Tuning an antibody Fv against a UBP-type domain

The starting design is an antibody Fv sitting against a loop-rich face of a UBP-type domain-containing protein from Percomorphaceae fish. All structures and outcomes here come from a prediction model, and real binding may differ.

Target: LVDPLSWCPHLDAVKPVPPSGIDVFLPCQDCGSDAENWICLTCYQVFCGRYVNEHMVTHGAVSEHPLVLSFSDLSVWCYLNLLPLSILQVL

Starting design: VH: EVQLVQSGAEVKKPGESLKISCKGSGYTFTSYFLGWVRQMPGKGLEWMGIILPLAGSIRYSPSFQGQVTISADKSISTAYLQWSSLKASDTAMYYCARVNGRPSDFDFWGQGTLVTVSS VL: DIVMTQSPDSLAVSLGERATINCKSSQSILSYEYNKDYLAWYQQKPGQPPKLLIYWASTRASGVPDRFSGSGSGTDFTLTISSLQAEDVAVYYCQQGYVKRYTFGQGTKVEIK

Here is the predicted structure of the unmutated complex.
């Protein structure tokens, strides 16, 4: 069990939550999977995790957006540091 | 200590509206999903839906979609379950329960709210 | 919907003897991310809310006595009470939480024989 970090150098990439809010039940927009989805905290697109079809990993590589929120456990991860952050510190 | 305290028992007539509440304390209310579970007299447990108060996201069980409204007021750490028009078949015990993050089980439960709907 | 089927519906067991409750899911409830099944067991005593006993199919919740154990994987799961005590008289429910779409088994009533 890893304690969440209080700060990440990439927090500037976090953009304000869209006016429509976040729907944590959205499926992956590329494959439609309901399983193990994440939301990008820069552009708010929803993609599945590495153990499903890896669409969020692909998104991270293409966009270079560093921070994602898990719909599974609400953890926030920075792809560049690969460490969790507190959801309250990001949102 | 984590606590979920529900509003008191209700006796209603068919066609009346009702909103029952579940107040969470001892944890960061907005950061956990909270679910509602129905238990009809002498019957088992039925999941009705869950809400994430931080995001306002709601998922309903297919059996309850369109039948109830789930909501939350983050400022007072309270979730709600609401009917616009009660039926006699809504007579049941209603529980709220906190969703444990990773395992997605219900780790803490409210005491229940008994709703009786009779003519 | 993933259907959860428990067996038996009721069970009478002598004090100190083993009680075994089975639960079967209609499809896999495995988390590939965590390599664990989204399976929980609850105890509900008369007049009380349910109480979590087991999560991740086999992990005891805090404060739950060692006589309670969960096992199984895939679609077949078991709750075992190794030495039934008087306070264990209750209804027991299994529950799956795959992708946060929940269903409960129908319940198993455990009584003293």
């Amino acid at each position: 069990l890893v304690d969440p970090l209080s700060w990440c150098p990439h927090l500037d990439a976090v953009k304000p939550v869209p006016p429509s809010g976040i729907d944590v039940f959205l499926p992956c927009q590329d494959c439609g999977s309901d399983a193990e989805n994440w939301i990008c905290l820069t552009c708010y697109q929803v993609f599945c995790g590495r153990y499903v079809n890896e669409h969020m990993v692909t998104h991270g590589a293409v966009s270079e957006h560093p921070l994602v929120l898990s719909f599974s456990d609400l953890s926030v991860w920075c792809y560049l540091n690969l460490l969790p952050l507190s959801i309250l510190q990001v949102l | 200590e984590v606590q979920l305290v529900q509003s008191g028992a209700e006796v209603k007539k068919p066609g009346e509206s009702l909103k029952i509440s579940c107040k969470g304390s001892g944890y960061t209310f907005t950061s956990y999903f909270l679910g509602w579970v129905r238990q009809m007299p002498g019957k088992g447990l039925e999941w009705m839906g869950i809400i994430l108060p931080l995001a306002g996201s709601i998922r309903y069980s297919p059996s309850f979609q369109g039948q109830v409204t789930i909501s939350a007021d983050k400022s007072i750490s309270t979730a709600y379950l609401q009917w616009s028009s009660l039926k006699a078949s809504d007579t049941a015990m209603y529980y709220c329960a906190r969703v444990n993050g990773r395992p997605s089980d219900f780790d803490f439960w409210g005491q229940g709210t008994l709703v009786t709907v009779s003519s | 919907d993933i259907v959860m089927t428990q067996s038996p519906d009721s069970l009478a067991v002598s004090l100190g003897e083993r009680a075994t409750i089975n639960c079967k899911s209609s499809q896999s409830i495995l988390s590939y991310e965590y390599n664990k099944d989204y399976l929980a067991w609850y105890q509900q005593k008369p007049g009380q809310p349910p109480k979590l006993l087991i999560y991740w199919a086999s992990t005891r919740a805090s404060g739950v006595p060692d006589r309670f154990s969960g096992s199984g994987s895939g679609t077949d799961f078991t709750l075992t009470i190794s030495s039934l005590q008087a306070e264990d008289v209750a209804v027991y429910y299994c529950q799956q939480g795959y992708v946060k779409r929940y269903t409960f088994g129908q319940g198993t009533k455990v009584e003293i024989k």

Binder residues are marked HC (heavy chain) or LC (light chain) and numbered sequentially along each chain; unmarked residues belong to the target. CDR-H1 and CDR-H2 cover a hydrophobic patch formed by Val24, Phe25, Leu74, Ile87 and Leu88. CDR-H3 and the light chain face the acidic Asp34, Glu36 and Asp73. Each variant is built on and compared with the working design, the best one so far.

1. HC Leu52→Lys changes a CDR-H2 residue resting on Val24 and Leu74, and LC Ser31→Thr changes a CDR-L1 hydrogen-bond partner of Glu36. If we introduce both, the prediction is much looser binding. No reliable pose emerges. Burying a charge among hydrophobic side chains is a plausible cause, though the threonine may contribute.

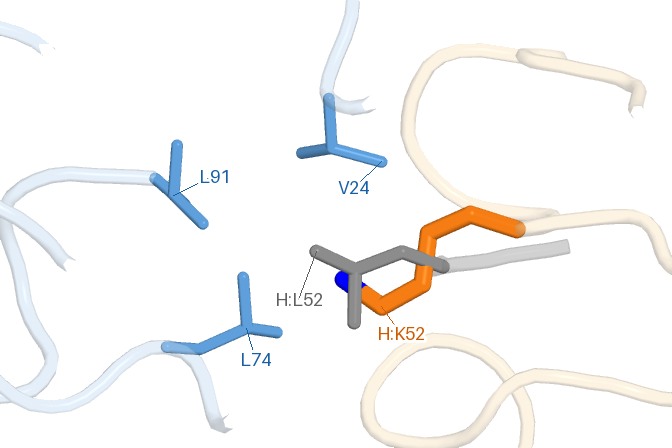
HC Leu52→Lys near Val24, Leu74 and Leu91, with the old side chain in gray, the new one in orange and target residues in blue. Each close-up shows one of several predicted models, with close polar atoms joined by dashes; the description keeps to bonds found in a majority of the models.

2. HC Leu52→Phe revisits the Val24 and Leu74 contact, while HC Ser57→Arg replaces a serine that touches Val24 and Phe25 and hydrogen-bonds to the backbone of Ile22 and Val24. The predicted classification is affinity-reducing. The phenylalanine keeps leucine's partners, and the arginine reaches Asp23 and the Ser20 backbone. Its new salt bridge probably cannot make up for the serine's lost hydrogen bonds.

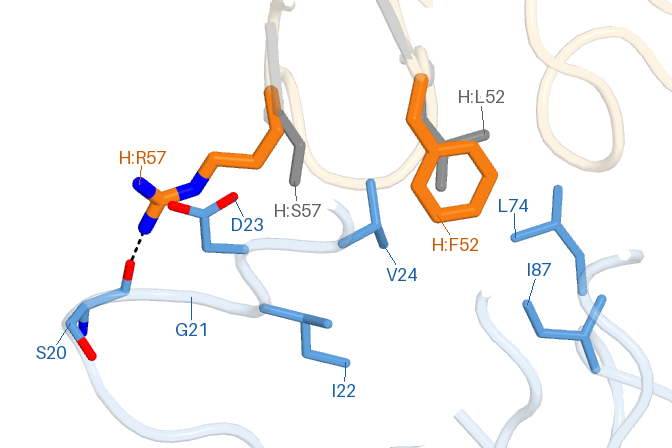
HC Ser57→Arg and HC Leu52→Phe with target residues Ser20 to Val24, Leu74 and Ile87.

3. HC Leu52→Tyr comes with LC Glu33→Ile, at a residue that touches Tyr51 and bonds through its backbone to Glu36, despite their like charges. With these changes, predicted affinity falls sharply. The model cannot place the complex with confidence. HC position 52 may dislike extra bulk or polarity, but it never changes alone.

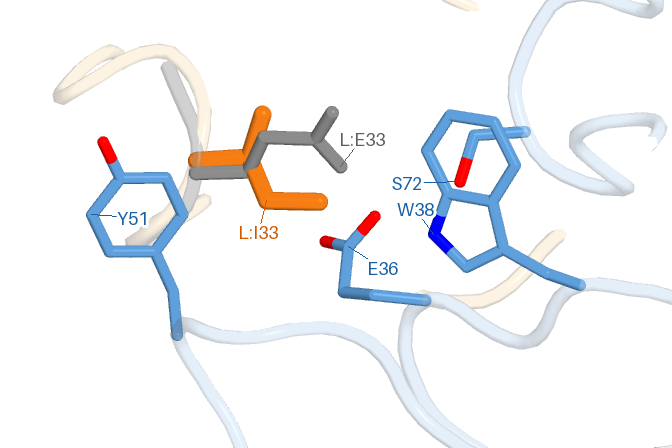
LC Glu33→Ile near Glu36, Trp38, Tyr51 and Ser72.

4. HC Ser57→Tyr replaces the serine bonded to the Ile22 and Val24 backbone, and HC Arg59→Ser shortens a side chain lying on Phe25. These substitutions are expected to lower affinity greatly. The binding mode becomes uncertain, perhaps because a ring fits poorly in the serine's place while Phe25 loses cover.

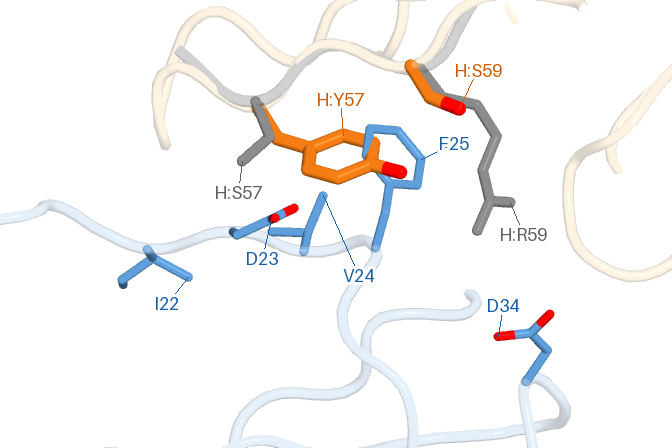
HC Ser57→Tyr and HC Arg59→Ser laid onto the earlier design's pose, with Ile22 to Phe25 and Asp34.

5. In CDR-H1, HC Ser31→Thr enlarges a residue that grazes Leu74, Ile87 and Leu88, and HC Phe33→Tyr adds a hydroxyl to a ring against Val24, Phe25 and Leu74. The pair is expected to improve binding. The threonine settles onto Ile87 and Leu88, and the tyrosine keeps its packing while hydrogen-bonding to the Phe71 backbone. Both appear to add to the existing fit, and this becomes the working design.

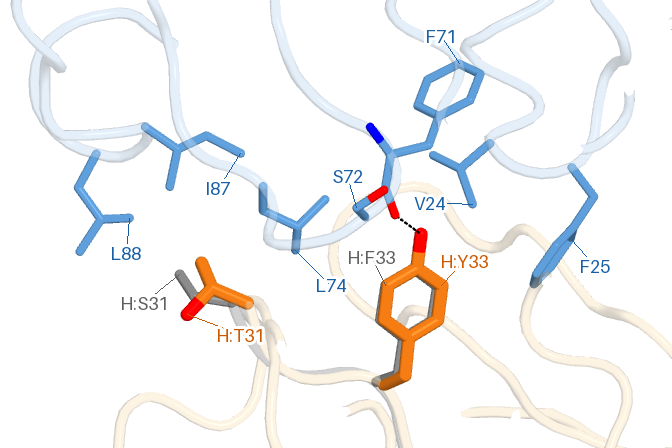
HC Phe33→Tyr and HC Ser31→Thr with Val24, Phe25, Phe71, Leu74, Ile87 and Leu88.

6. HC Thr28→Gly and, in CDR-H3, HC Gly101→Pro alter residues that only brush Leu88 and the Ser72–Asp73 pair, respectively. If we introduce them, we expect roughly steady binding. The glycine makes no lasting contact and the proline leans on Asp73. Both effects may be minor, or they may cancel. Neither substitution is kept.

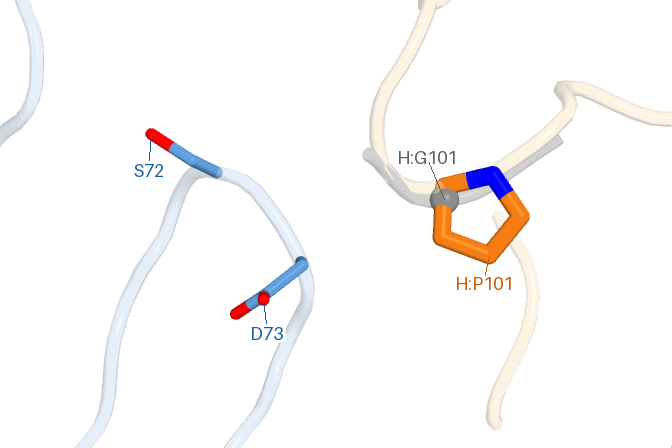
HC Gly101→Pro beside Ser72 and Asp73.

7. LC Tyr32→Pro replaces a residue that touches Tyr51 and bonds through its backbone to Glu36, and LC Val99→Ala trims a CDR-L3 contact with Asp34 and Ala35. This variant is classed as affinity-enhancing in the prediction. The proline packs against Glu36, Tyr51 and Val52, and the alanine keeps valine's partners. HC Arg59 now pairs with Asp34, LC Tyr38 bonds to Glu36 and LC Tyr98 meets Ala35, although LC Tyr34 lets go of Asp73. Smaller side chains may let the loops seat more closely. Both are carried forward.

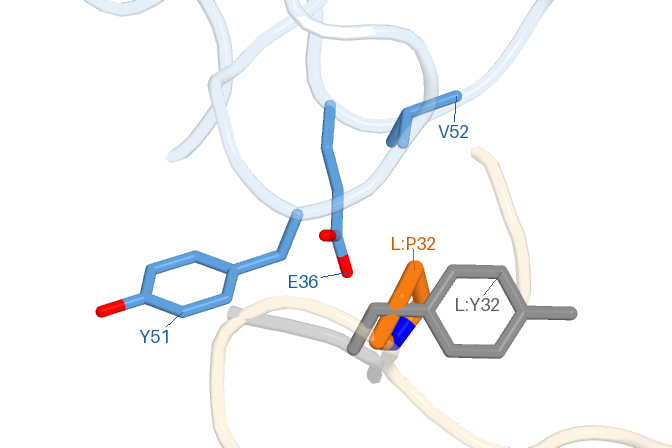
LC Tyr32→Pro against Glu36, Tyr51 and Val52.

8. HC Tyr33→Leu removes the ring that contacts Val24, Phe25 and the Phe71 backbone, and HC Gly101→Ile adds bulk close to Ser72 and Asp73. Modelled affinity drops steeply. The isoleucine reaches Ser72 and Leu74, but the leucine holds only Phe25, and light-chain hydrogen bonds to Glu36 and Ser72 disappear. Lost anchoring and crowding could both be involved.

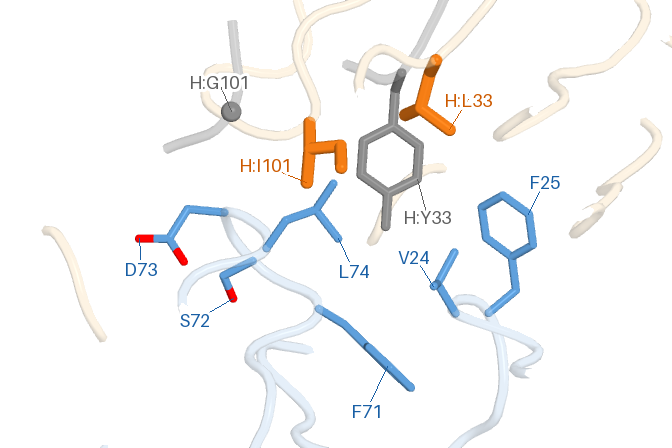
HC Tyr33→Leu and HC Gly101→Ile with Val24, Phe25 and Phe71 to Leu74.

9. HC Thr31→Asp puts a charge where threonine now lightly meets Leu74, Ile87 and Leu88, and HC Tyr33→Phe removes the hydroxyl bonded to Phe71. These changes are expected to lower affinity. The ring still covers Val24 and Phe25, while the aspartate hardly engages. Either the missing hydrogen bond or a carboxylate beside leucines could explain it.

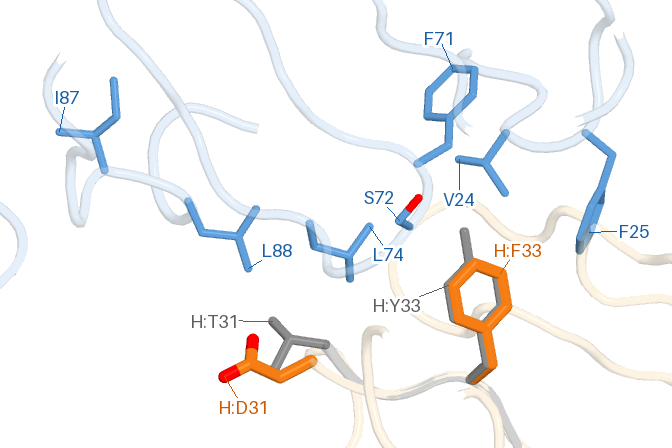
HC Tyr33→Phe and HC Thr31→Asp with Val24, Phe25, Phe71, Leu74, Ile87 and Leu88.

10. LC Ser31→Asp changes a hydrogen-bond partner of Glu36, and LC Arg101→Thr replaces a CDR-L3 residue salt-bridged to Asp34. They are expected to weaken binding substantially. The aspartate sits near the like charge of Glu36, the threonine finds no partner, and HC Arg59 also loses Asp34. HC Arg102 picks up Glu36, but the charge match is probably much poorer overall.

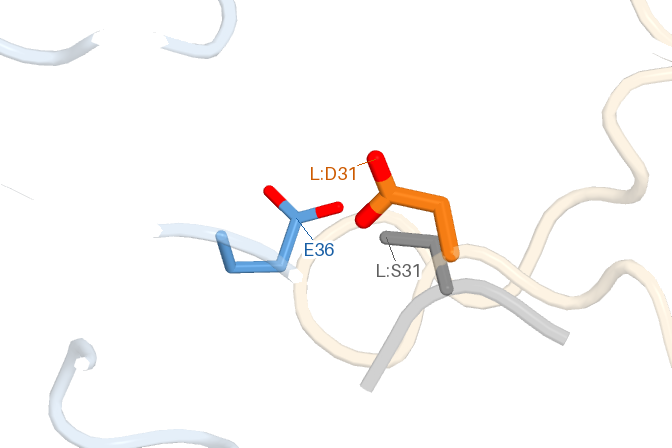
LC Ser31→Asp beside Glu36.

11. HC Thr31→Ile enlarges the light contact with Leu74, Ile87 and Leu88, and LC Lys100→Ile replaces a lysine that touches Ser72 and bonds to its backbone. If we make both, the model predicts looser binding. The HC isoleucine lies on Ile87 and Leu88, and the LC one on Phe25 and Phe71. That packing apparently fails to repay the loss of the Ser72 bond and of the bridge from HC Arg59 to Asp34.

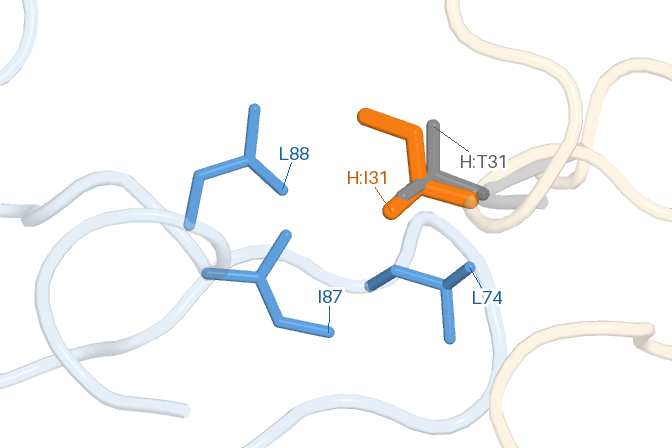
HC Thr31→Ile near Leu74, Ile87 and Leu88.

12. HC Tyr33→Phe removes the hydroxyl that reaches Phe71, this time with HC Gly101→Pro at the edge of Ser72 and Asp73. The computed verdict is affinity-reducing. The ring packs against Val24, Phe25 and Leu74, and the proline against Asp73. Since the proline was part of a neutral pair in variant 6, the lost hydrogen bond is the likelier cause.

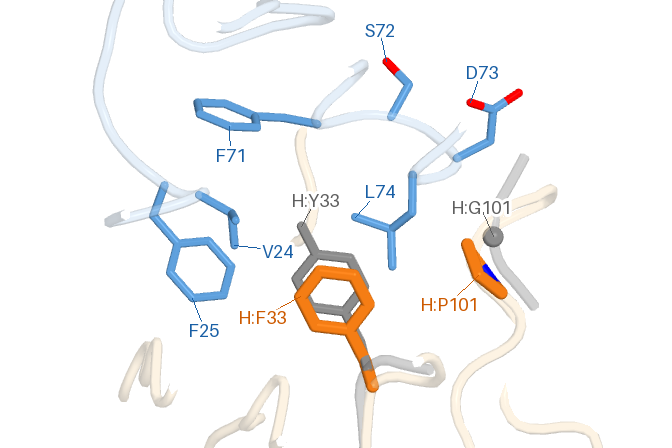
HC Tyr33→Phe and HC Gly101→Pro with Val24, Phe25 and Phe71 to Leu74.

13. LC Tyr38→Glu replaces a hydrogen-bond donor to Glu36, and LC Arg101→Gly removes the side chain paired with Asp34. Predicted affinity falls a long way. Neither new residue holds the target, and HC Arg102 loses its salt bridge to Asp73. As in variant 10, adding an acid while removing an arginine seems ill suited to this acidic surface.

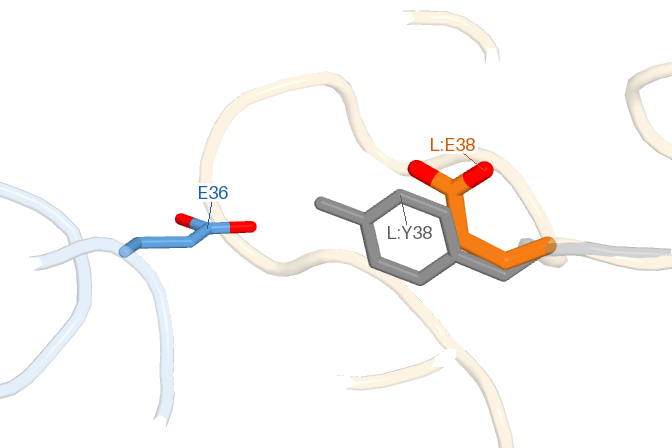
LC Tyr38→Glu near Glu36.

14. In CDR-H2, HC Leu54→Tyr changes a contact with Ile87, and HC Ala55→Phe enlarges a residue that just reaches Ile22 and Val24. These substitutions are expected to raise affinity. The tyrosine spans Ile87 and Leu88 on the target's helix, while the phenylalanine nestles among Val17, Ile22, Val24, Leu69 and Ile87. The rings likely bury hydrophobic surface that was left uncovered. This is the new working design.

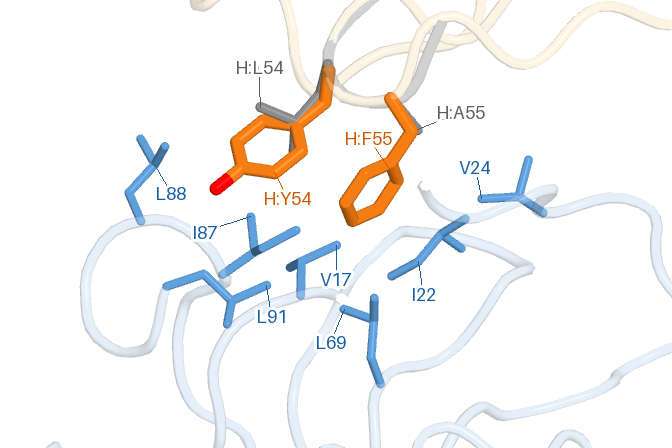
HC Ala55→Phe and HC Leu54→Tyr among Val17, Ile22, Val24, Leu69, Ile87 and Leu88.

15. HC Tyr54→Pro removes the ring on Ile87 and Leu88, and LC Tyr98→Phe takes the hydroxyl off a residue touching Ala35. The pair is expected to weaken binding. LC Phe98 keeps Ala35, but the proline comes off the target and HC Phe55 loses Val17 and Ile87. The proline may disturb the loop that positions its neighbor.

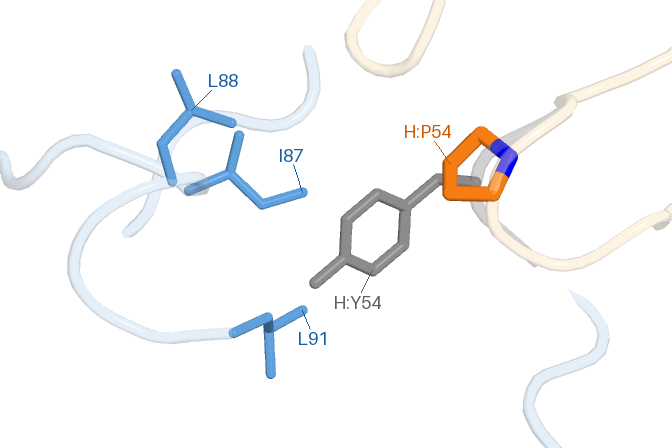
HC Tyr54→Pro near Ile87, Leu88 and Leu91.

16. HC Thr28→Trp enlarges a glancing contact with Leu88, and HC Ser57→Arg replaces the serine bonded to the Ile22 and Val24 backbone. If we introduce these, we expect looser binding. The tryptophan packs against Leu88 and the arginine bonds to the Ser20 backbone, but the serine's bonds are gone and HC Phe55 slips off Val17. Together with variants 2 and 4, this suggests that HC position 57 suits a small polar residue.

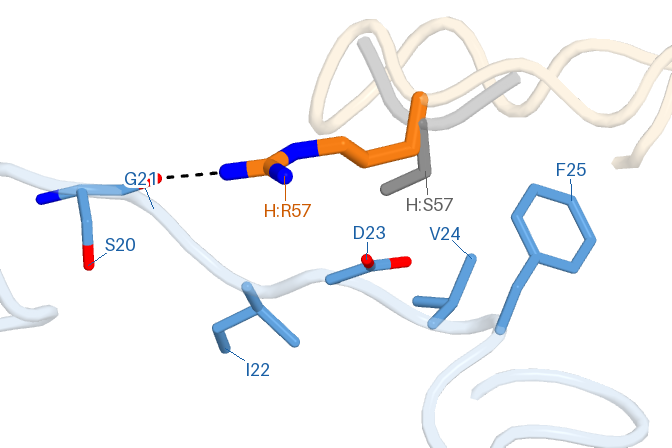
HC Ser57→Arg along target residues Ser20 to Phe25.

17. HC Tyr54→Leu and HC Phe55→Ser remove the rings covering Ile87, Leu88 and the cluster around Ile22 and Val24. The prediction classes this as affinity-reducing. The leucine keeps only Ile87, and the serine just skims Ile22 and Val24. This supports the hydrophobic explanation for variant 14, without separating the two positions.

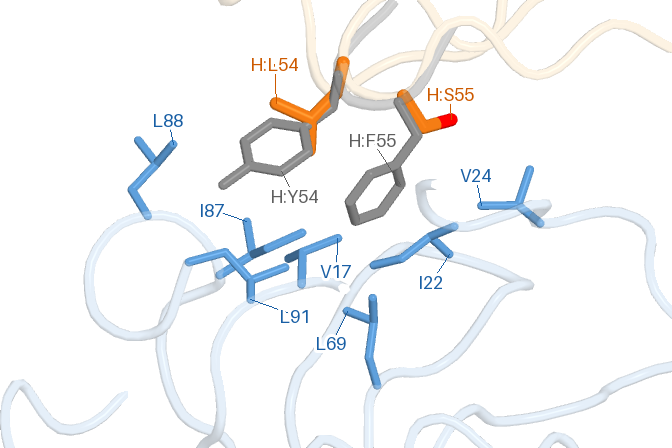
HC Phe55→Ser and HC Tyr54→Leu with Val17, Ile22, Val24, Leu69, Ile87 and Leu88.

18. HC Thr28→Asp adds a charge at the fringe of Leu88, and HC Tyr33→Arg replaces the ring that contacts Val24, Phe25 and the Phe71 backbone. Modelled affinity falls. The aspartate stays peripheral. The arginine touches Phe25 and bonds to the backbone of Phe71 and Ser72, but both it and HC Ser57 lose their packing on Val24. Hydrogen bonding apparently cannot stand in for the ring.

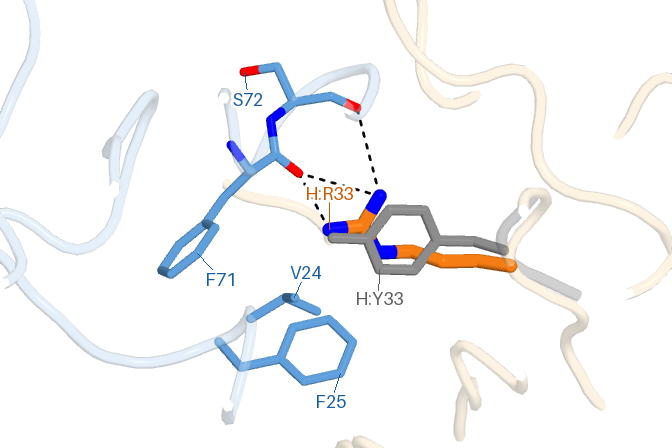
HC Tyr33→Arg with Val24, Phe25, Phe71 and Ser72.

The best design overall is variant 14, which carries HC Ser31→Thr, HC Phe33→Tyr, HC Leu54→Tyr, HC Ala55→Phe, LC Tyr32→Pro and LC Val99→Ala. It is predicted to bind far better than the starting design, with a confidently modelled interface.

Final design: VH: EVQLVQSGAEVKKPGESLKISCKGSGYTFTTYYLGWVRQMPGKGLEWMGIILPYFGSIRYSPSFQGQVTISADKSISTAYLQWSSLKASDTAMYYCARVNGRPSDFDFWGQGTLVTVSS VL: DIVMTQSPDSLAVSLGERATINCKSSQSILSPEYNKDYLAWYQQKPGQPPKLLIYWASTRASGVPDRFSGSGSGTDFTLTISSLQAEDVAVYYCQQGYAKRYTFGQGTKVEIK

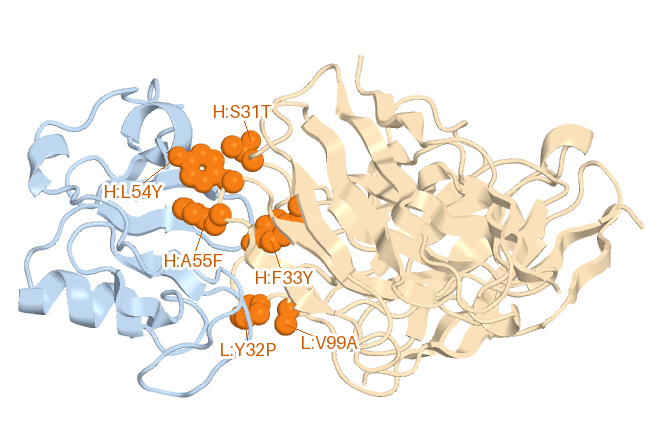
The whole final complex, with the target in pale blue, the binder in pale orange and side chains that differ from the start as orange spheres.

So what does this target want? Every variant changes two residues, so preferences at single positions are inferences. On the hydrophobic patch, the predictions favor aromatic rings at HC 54 and 55, leucine at HC 52 and threonine at HC 31. They also favor side chains that pack while bonding to exposed backbone: tyrosine at HC 33 and serine at HC 57.

On the polar side, they favor HC Arg59 and LC Arg101 for Asp34, HC Arg102 for Asp73, LC Lys100 for the Ser72 backbone, and the hydroxyls of LC Ser31 and LC Tyr38 for Glu36, with compact residues at LC 32 and 99. They argue against charges on the hydrophobic patch, extra bulk at HC 52 or 57, proline at HC 54, new acids near Glu36, and giving up an established polar contact just to gain packing.